The target is a bacterial type II toxin-antitoxin system toxin of the RelE/ParE family, or possibly one domain of it.

Target sequence: MENLRLTKQALGQLKKLNKSDKNTAKNIKSVLLSLNSGNITGEVLQGYSSFFKIRIGKFRLIHTTIDGILIVAIIEKRETVYKTFKHLVKNSDFLNL

Starting nanobody, numbered sequentially along the chain rather than by an antibody scheme: QVQLVETGGGLVQTGGSLRLSCKASGRTSNPAIMGWFRQAPGKERDFVAKITWRRRTPTYADSVKGRFTISRDNASNMVYLLMNNLKPEDTAVYYCAALVLDYEGGVIPEPKMYWGQGTQVTVSS

This is the structural model for those sequences.
Amino acid sequence: MENLRLTKQALGQLKKLNKSDKNTAKNIKSVLLSLNSGNITGEVLQGYSSFFKIRIGKFRLIHTTIDGILIVAIIEKRETVYKTFKHLVKNSDFLNL
Amino acid sequence: QVQLVETGGGLVQTGGSLRLSCKASGRTSNPAIMGWFRQAPGKERDFVAKITWRRRTPTYADSVKGRFTISRDNASNMVYLLMNNLKPEDTAVYYCAALVLDYEGGVIPEPKMYWGQGTQVTVSS
Repeated sequence: MENLRLTKQALGQLKKLNKSDKNTAKNIKSVLLSLNSGNITGEVLQGYSSFFKIRIGKFRLIHTTIDGILIVAIIEKRETVYKTFKHLVKNSDFLNL
Repeated sequence: QVQLVETGGGLVQTGGSLRLSCKASGRTSNPAIMGWFRQAPGKERDFVAKITWRRRTPTYADSVKGRFTISRDNASNMVYLLMNNLKPEDTAVYYCAALVLDYEGGVIPEPKMYWGQGTQVTVSS
């Protein structure tokens, strides 16, 4: 019913957290609901105008919209989120245009 | 699992026009974005134009705005680049590209880019 989709990376992180840190997983799920309903949006990622970032404790959520579909591209620890993001952008030339 | 085949390249005089075509084939899903990049000798590959599947929203590089038009025929999975008022600096190999979003059980495993082999466009004086 919803137009929100998660990448394999994002879903995998959420599944891992659901087992190892249920409070963080619960917080991420709450953010996903708010994002899907349009109640929140991330701040524009500097240098990448098609991507948005939301802070969730020690984690970061990066989202984008392609062809009207809201995509949660990355859920990752703050220390590694930009490395993961740069790998995604390098492999997807259309996404940073 | 998507194959892209470009046609329509060639030699044209300055001020001339060409239309490139790209056919996407494969059995999974329609690409969410299709478009064109180009690479001149000794240069990095540059974005030219893209168009989205459902909304058909075009985006152009500044250097081609007003001269190039991208369009898409969803029924035939074709994308076209009409290039008018061609200049020698438009000389390059033009690559068709597609971004595919595979929705496996409501999950996108990873956005995938597919590339054609390229077609040469040469604009002579």

All structures and changes in binding described here are computed predictions, not measurements.

The first trial makes the replacements G35->D in the binder's CDR1 and R55->N in CDR2. G35 grazes target F94, and R55 has a backbone hydrogen bond to target D67. The result is a predicted loss. No reliable pose emerges, though burying an acid beside a phenyl ring could be costly.

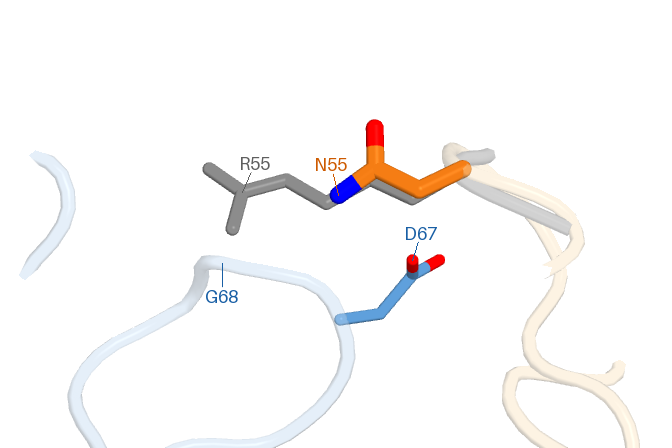
R55->N near target D67 and G68, with the variant laid onto the earlier pose (old side chain gray, new orange, target blue). In every panel, a dashed line is a polar contact in that particular model; the text goes by what most predictions agree on, which may be fewer bonds.

Trial 2 combines A98->W, L99->I and Y103->W in CDR3. A98 skims target F94, L99 rests on target F94 and L95, and Y103 on target R5 and I69. The set is predicted to be deleterious. Its placement is uncertain, so crowding by the tryptophans is only a conjecture.

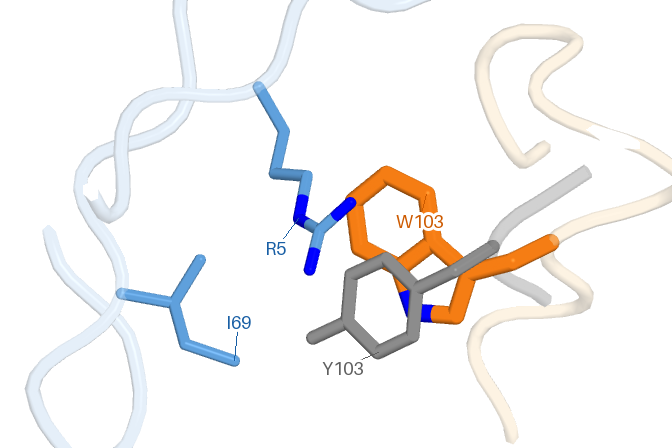
Y103->W with target R5 and I69.

In trial 3, K50->N and T52->I alter CDR2, where K50 lies against target F94 and hydrogen-bonds to its backbone, and T52 meets target D67. A loss is predicted, without a dependable pose. Asparagine may be too short to stand in for lysine.

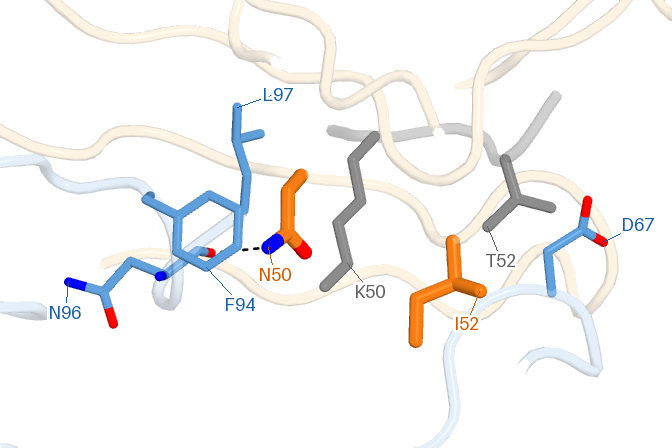
K50->N and T52->I with target D67, F94, N96 and L97.

Trial 4 joins I33->L in CDR1 to R55->N and Y103->F. I33 contacts target I66 and F94, R55 target D67, and Y103 target R5 and I69. These modest changes are predicted to be deleterious, and no trustworthy pose is available to explain why.

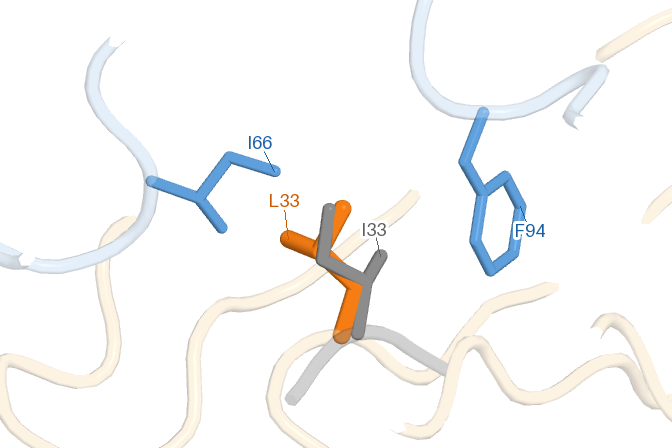
I33->L with target I66 and F94.

Trial 5 pairs R55->E, at the backbone bond to target D67, with V107->I in CDR3, where valine touches target L11. The pair gives a predicted gain and becomes the parent sequence. E55 only brushes target D67 and I107 target R5, but binder E104 gains a salt bridge to target K8 and binder L99 reaches target I66. The benefit may therefore be indirect.

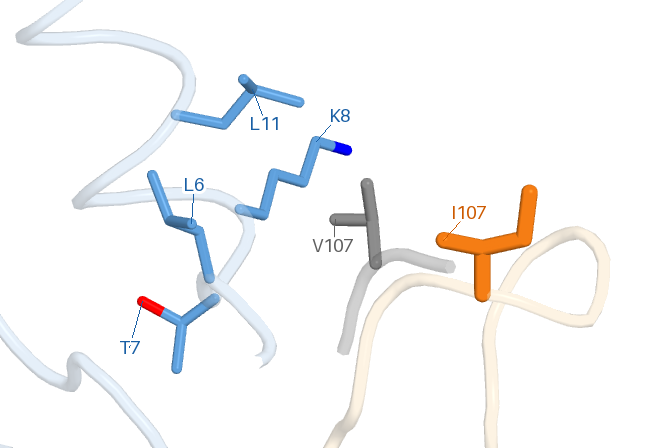
V107->I with target L6, T7, K8 and L11.

Trial 6 introduces G106->P, P109->L and M113->E in CDR3. G106 has no stable partner, P109 lies on target R5, L6 and I71, and M113 on target S92 and F94. Predicted to be beneficial, all three are carried forward. The P106 backbone bonds to target R5, and I107 and L109 pair backbones with target L6. E113 hydrogen-bonds to target S92 and the backbone of D93 and F94, despite the nearby charge of D93. Leucine supplies the backbone NH that proline lacks, plausibly helping the loop lie along the target strand.

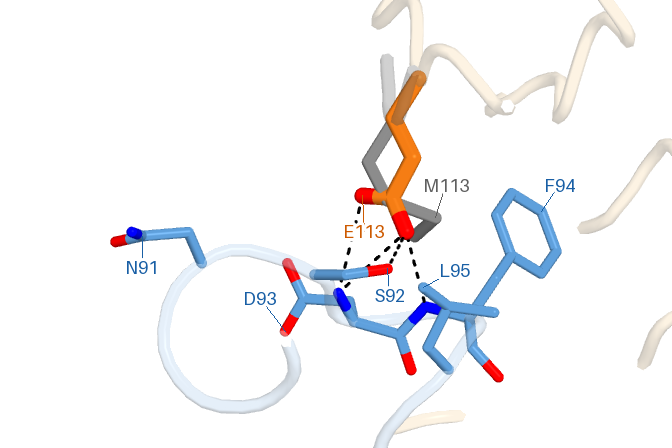
M113->E with target S92, D93 and F94.

Trial 7 tests I108->L alone, at a CDR3 residue contacting target K8 and L11. The replacement is predicted to be neutral and is not kept. Leucine shifts to target T7 and I71 and pairs backbones with target L6, while binder E104 loses its salt bridge, so the changes may cancel.

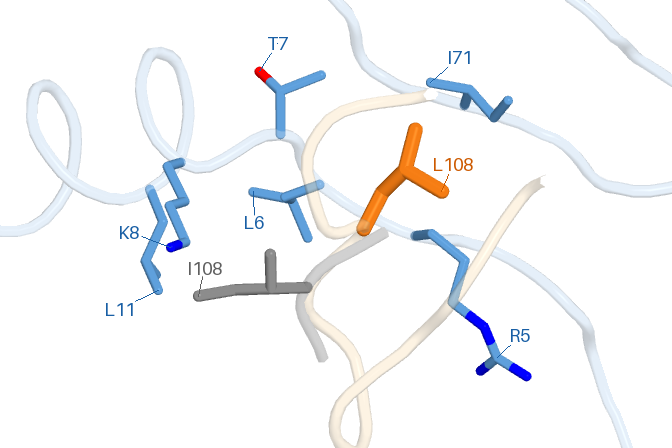
I108->L with target L6, T7, K8, L11 and I71.

In trial 8, E104->D shortens the CDR3 acid that bridges to target K8, and E113->K reverses the charge of the residue bonded to target S92, D93 and F94. The outcome is a predicted loss. D104 scarcely reaches target K8, and K113 moves to target N91 and S92, giving up the earlier hydrogen bonds. Either change could be responsible.

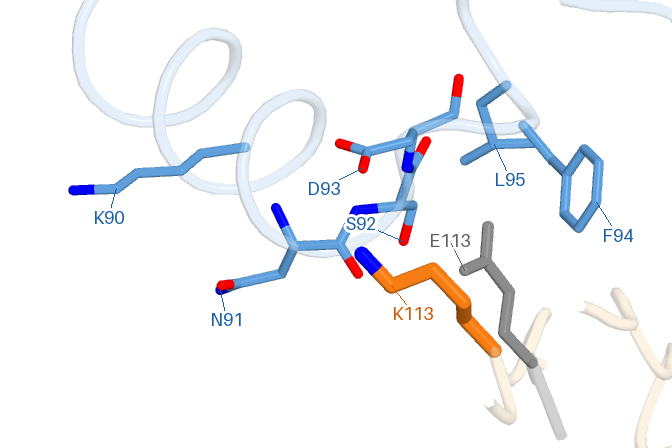
E113->K with target N91, S92, D93 and F94.

Trial 9 brings together I33->V, L101->R and I107->F. I33 touches target I66 and F94; in CDR3, L101 touches target I66, while I107 meets target L11 and the L6 backbone. A large loss is predicted. The pose is unresolved, but arginine would put a charge on a nonpolar patch.

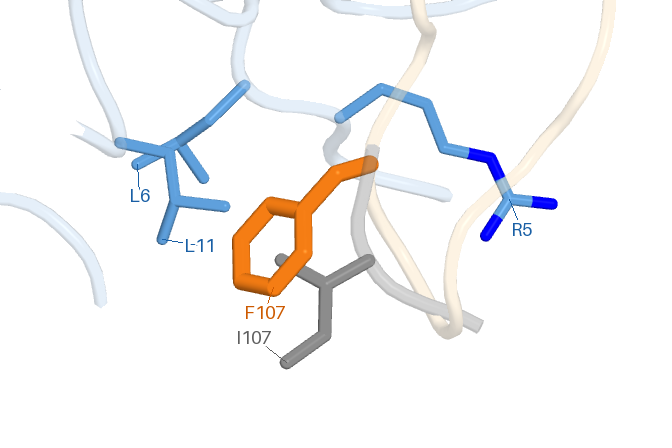
I107->F with target R5, L6 and L11.

Trial 10 makes G105->T, at a CDR3 position without lasting contact, and I108->V, beside target K8 and L11. This yields a predicted gain and a new parent sequence. T105 stays clear of the target, V108 retains target K8, and binder L101 picks up target I69 and I71. A subtly reshaped loop may be the cause.

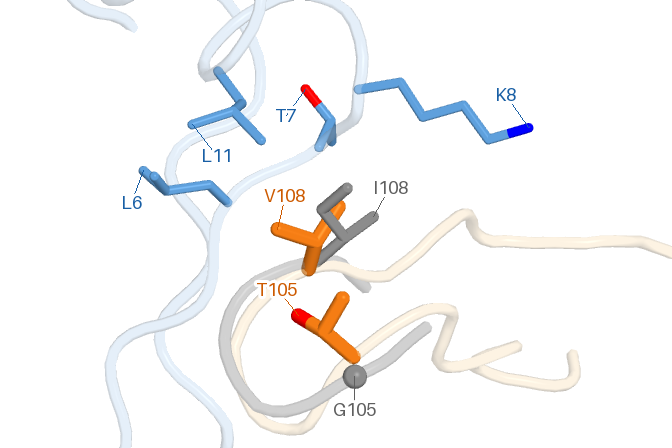
I108->V and G105->T with target L6, T7, K8 and L11.

Trial 11 applies L109->Y and E110->D in CDR3. L109 sits on target R5 and I71 and pairs with the L6 backbone, while E110 grazes target T7 and K8. The pair is predicted to be strongly deleterious, even though D110 forms a salt bridge with target K8. Y109 keeps the backbone pairing but trades target I71 for I69, and binder Y103 leaves target R5, suggesting that the ring fits poorly.

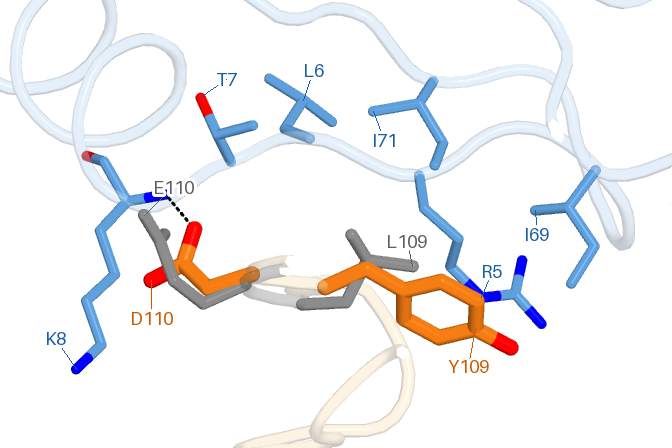
L109->Y and E110->D with target R5, K8, I69 and I71.

Trial 12 couples A32->G in CDR1, lightly touching target I66 and D67, with E113->R, at the hydrogen bonds to target S92, D93 and F94. The predicted loss is large. G32 only skims target D67. R113 lies against target S92 and D93 without those bonds, and binder framework R45 loses its salt bridge to target D93. Like lysine, arginine probably cannot replace a hydrogen-bond acceptor here.

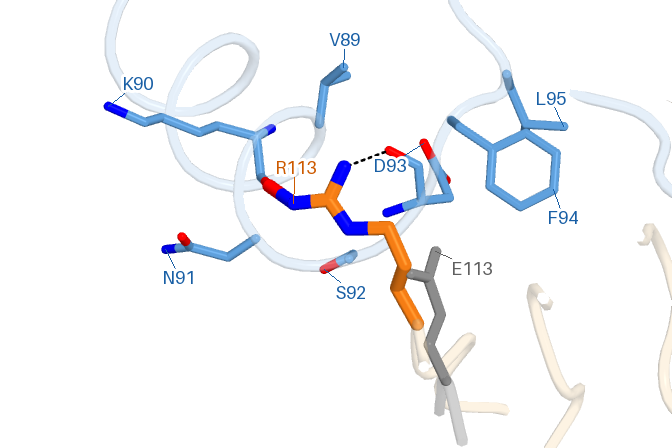
E113->R with target S92, D93 and F94.

Trial 13 combines A98->I, at the edge of target F94, L99->F, on target I66 and F94, and E104->D, at the bridge to target K8. Together they are predicted to be strongly deleterious. I98 and D104 hold no stable contact, and F99 keeps only target F94. The ring may fit worse than leucine, and aspartate again seems too short.

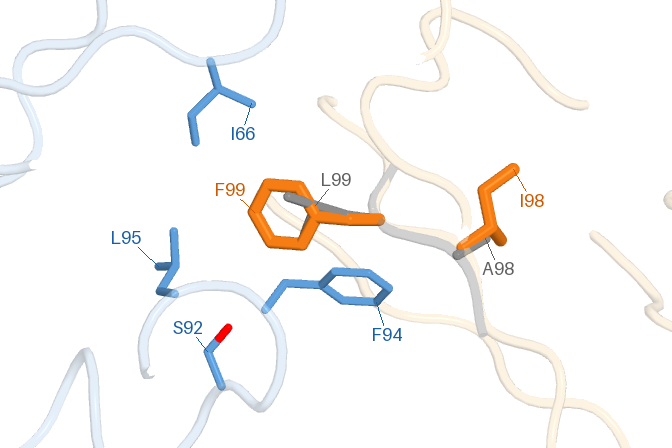
L99->F and A98->I with target I66, F94 and L95.

Trial 14 changes only P111->I, in CDR3, where proline has no persistent target contact. The replacement is predicted to be beneficial and joins the parent sequence. I111 lightly touches target I66 and L95, binder L99 regains target L95, and binder L109 adds backbone pairing with target K8. Removing proline may let the loop settle, outweighing the loss of binder E104's salt bridge.

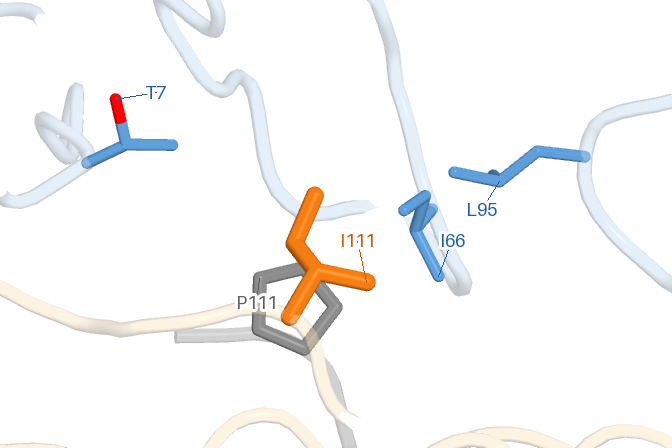
P111->I with target T7, I66 and L95.

Trial 15 restores two starting residues, E55->R and E113->M. E55 has a backbone bond to target D67, and E113 bonds to target S92, D93 and F94. The combination is predicted to be neutral, leaving the parent sequence unchanged. R55 only grazes target D67, and M113 rests on target S92 and F94 without hydrogen bonds. Neither glutamate seems essential, although opposing effects could be hidden.

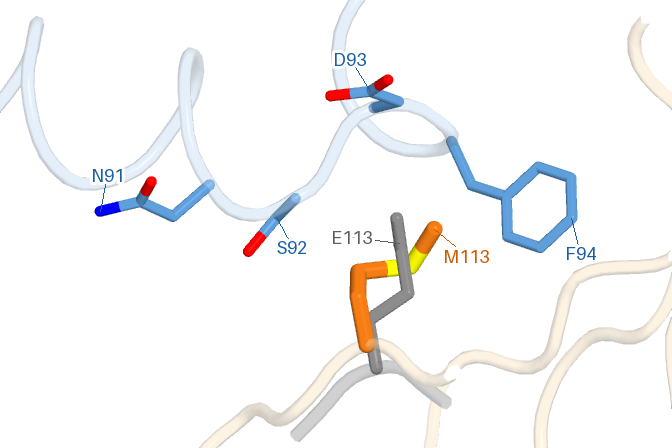
E113->M with target S92, D93 and F94.

Trial 16 makes A97->H, L99->Q and I107->A in CDR3. A97 contacts target F94, L99 target I66, F94 and L95, and I107 the target L6 backbone. A large predicted loss follows. A107 preserves the pairing and H97 still meets target F94, but Q99 leaves target I66 and binder E113 loses its bonds to the target backbone. Polar groups probably disturb this hydrophobic site.

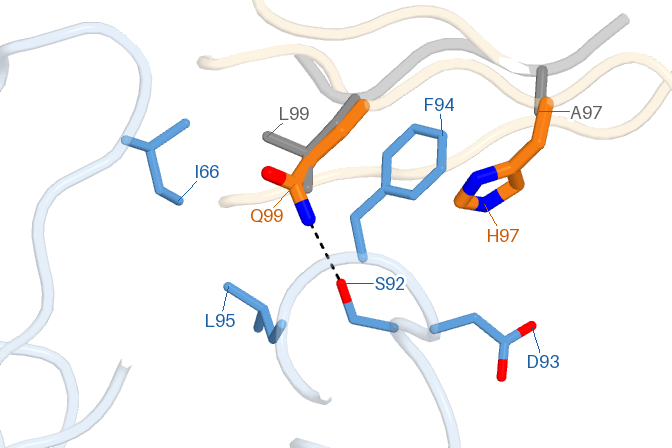
L99->Q and A97->H with target I66, F94 and L95.

Trial 17 introduces P31->I in CDR1 and P58->I in CDR2, where neither proline consistently touches the target. The pair brings a predicted gain and is retained. I31 brushes target D67 and I58 makes no stable contact, but binder E55 now lies against target D67 and G68 and bonds to the G68 backbone. The loops may have relaxed toward the target.

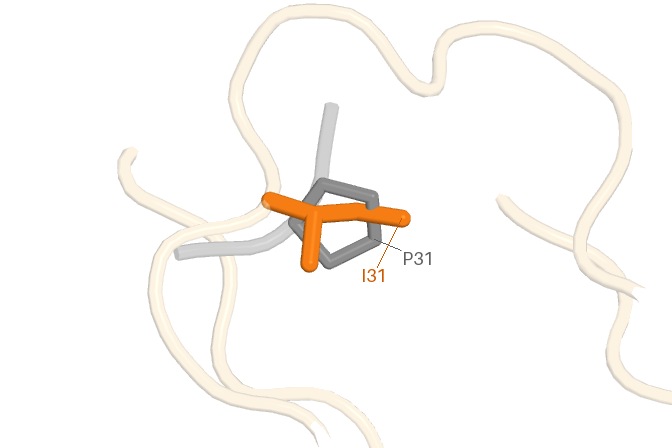
P31->I, with no target residue close enough to be drawn.

In trial 18, G35->S enlarges a residue at the edge of target F94, and L101->Y one resting on target I69 and I71. This is predicted to be deleterious. S35 presses on target F94, and Y101 adds contact and a hydrogen bond with target I66, but binder K50 loses target F94 and binder L99 loses target I66 and L95. The added bulk may displace its neighbours.

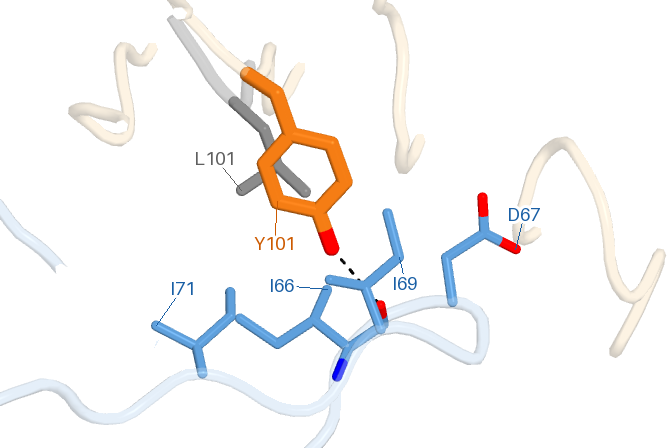
L101->Y with target I66, D67, I69 and I71.

Trial 19 tests E55->L, against target D67 and G68, with E113->Q, against target S92, D93 and F94. The effect is predicted to be neutral, so neither is kept. L55 retains the backbone bond to target D67, and Q113 still bonds to the target D93 and F94 backbone, suggesting that neither interaction needs a negative charge.

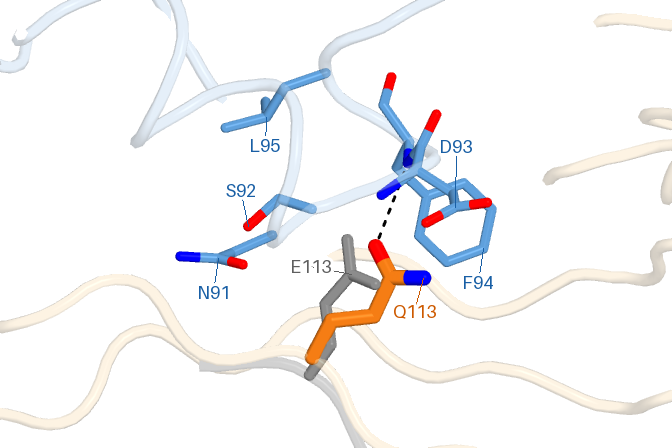
E113->Q with target S92, D93 and F94.

The best design overall comes from trial 17 and shows a large predicted gain over the start, with a confidently modelled interface. It carries P31->I, R55->E, P58->I, G105->T, G106->P, V107->I, I108->V, P109->L, P111->I and M113->E.

Final sequence: QVQLVETGGGLVQTGGSLRLSCKASGRTSNIAIMGWFRQAPGKERDFVAKITWRERTITYADSVKGRFTISRDNASNMVYLLMNNLKPEDTAVYYCAALVLDYETPIVLEIKEYWGQGTQVTVSS

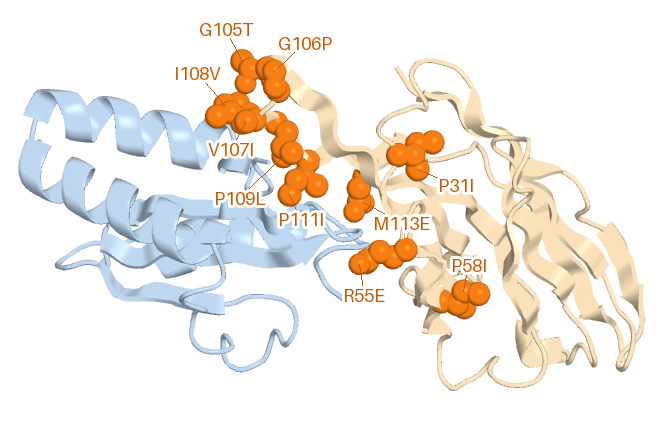
The final complex, with the target pale blue, the binder pale orange and side chains that differ from the start as orange spheres.

The predictions favor a compact, largely nonpolar seat for target F94, formed by binder I33, F37, K50, A97 and L99, with glycine at 35 and leucine at 101 against target I69 and I71. They also favor backbone pairing of binder 107 and 109 with target L6 and K8, with aliphatic side chains from 107 to 109 and isoleucine rather than proline at 111. Binder E104 and E110 flank target K8, though an added salt bridge does not ensure a predicted gain. CDR2 holds target D67 largely through backbone bonds, and binder position 55 appears to accept glutamate, arginine or leucine. At binder position 113, glutamate, glutamine or methionine suits the target stretch from S92 to F94. The predictions argue against positive charge at 113, asparagine at 55, aspartate at 104, rings at 99, 101, 107 or 109, and polar groups at 97 or 99, although each was tested only alongside other replacements.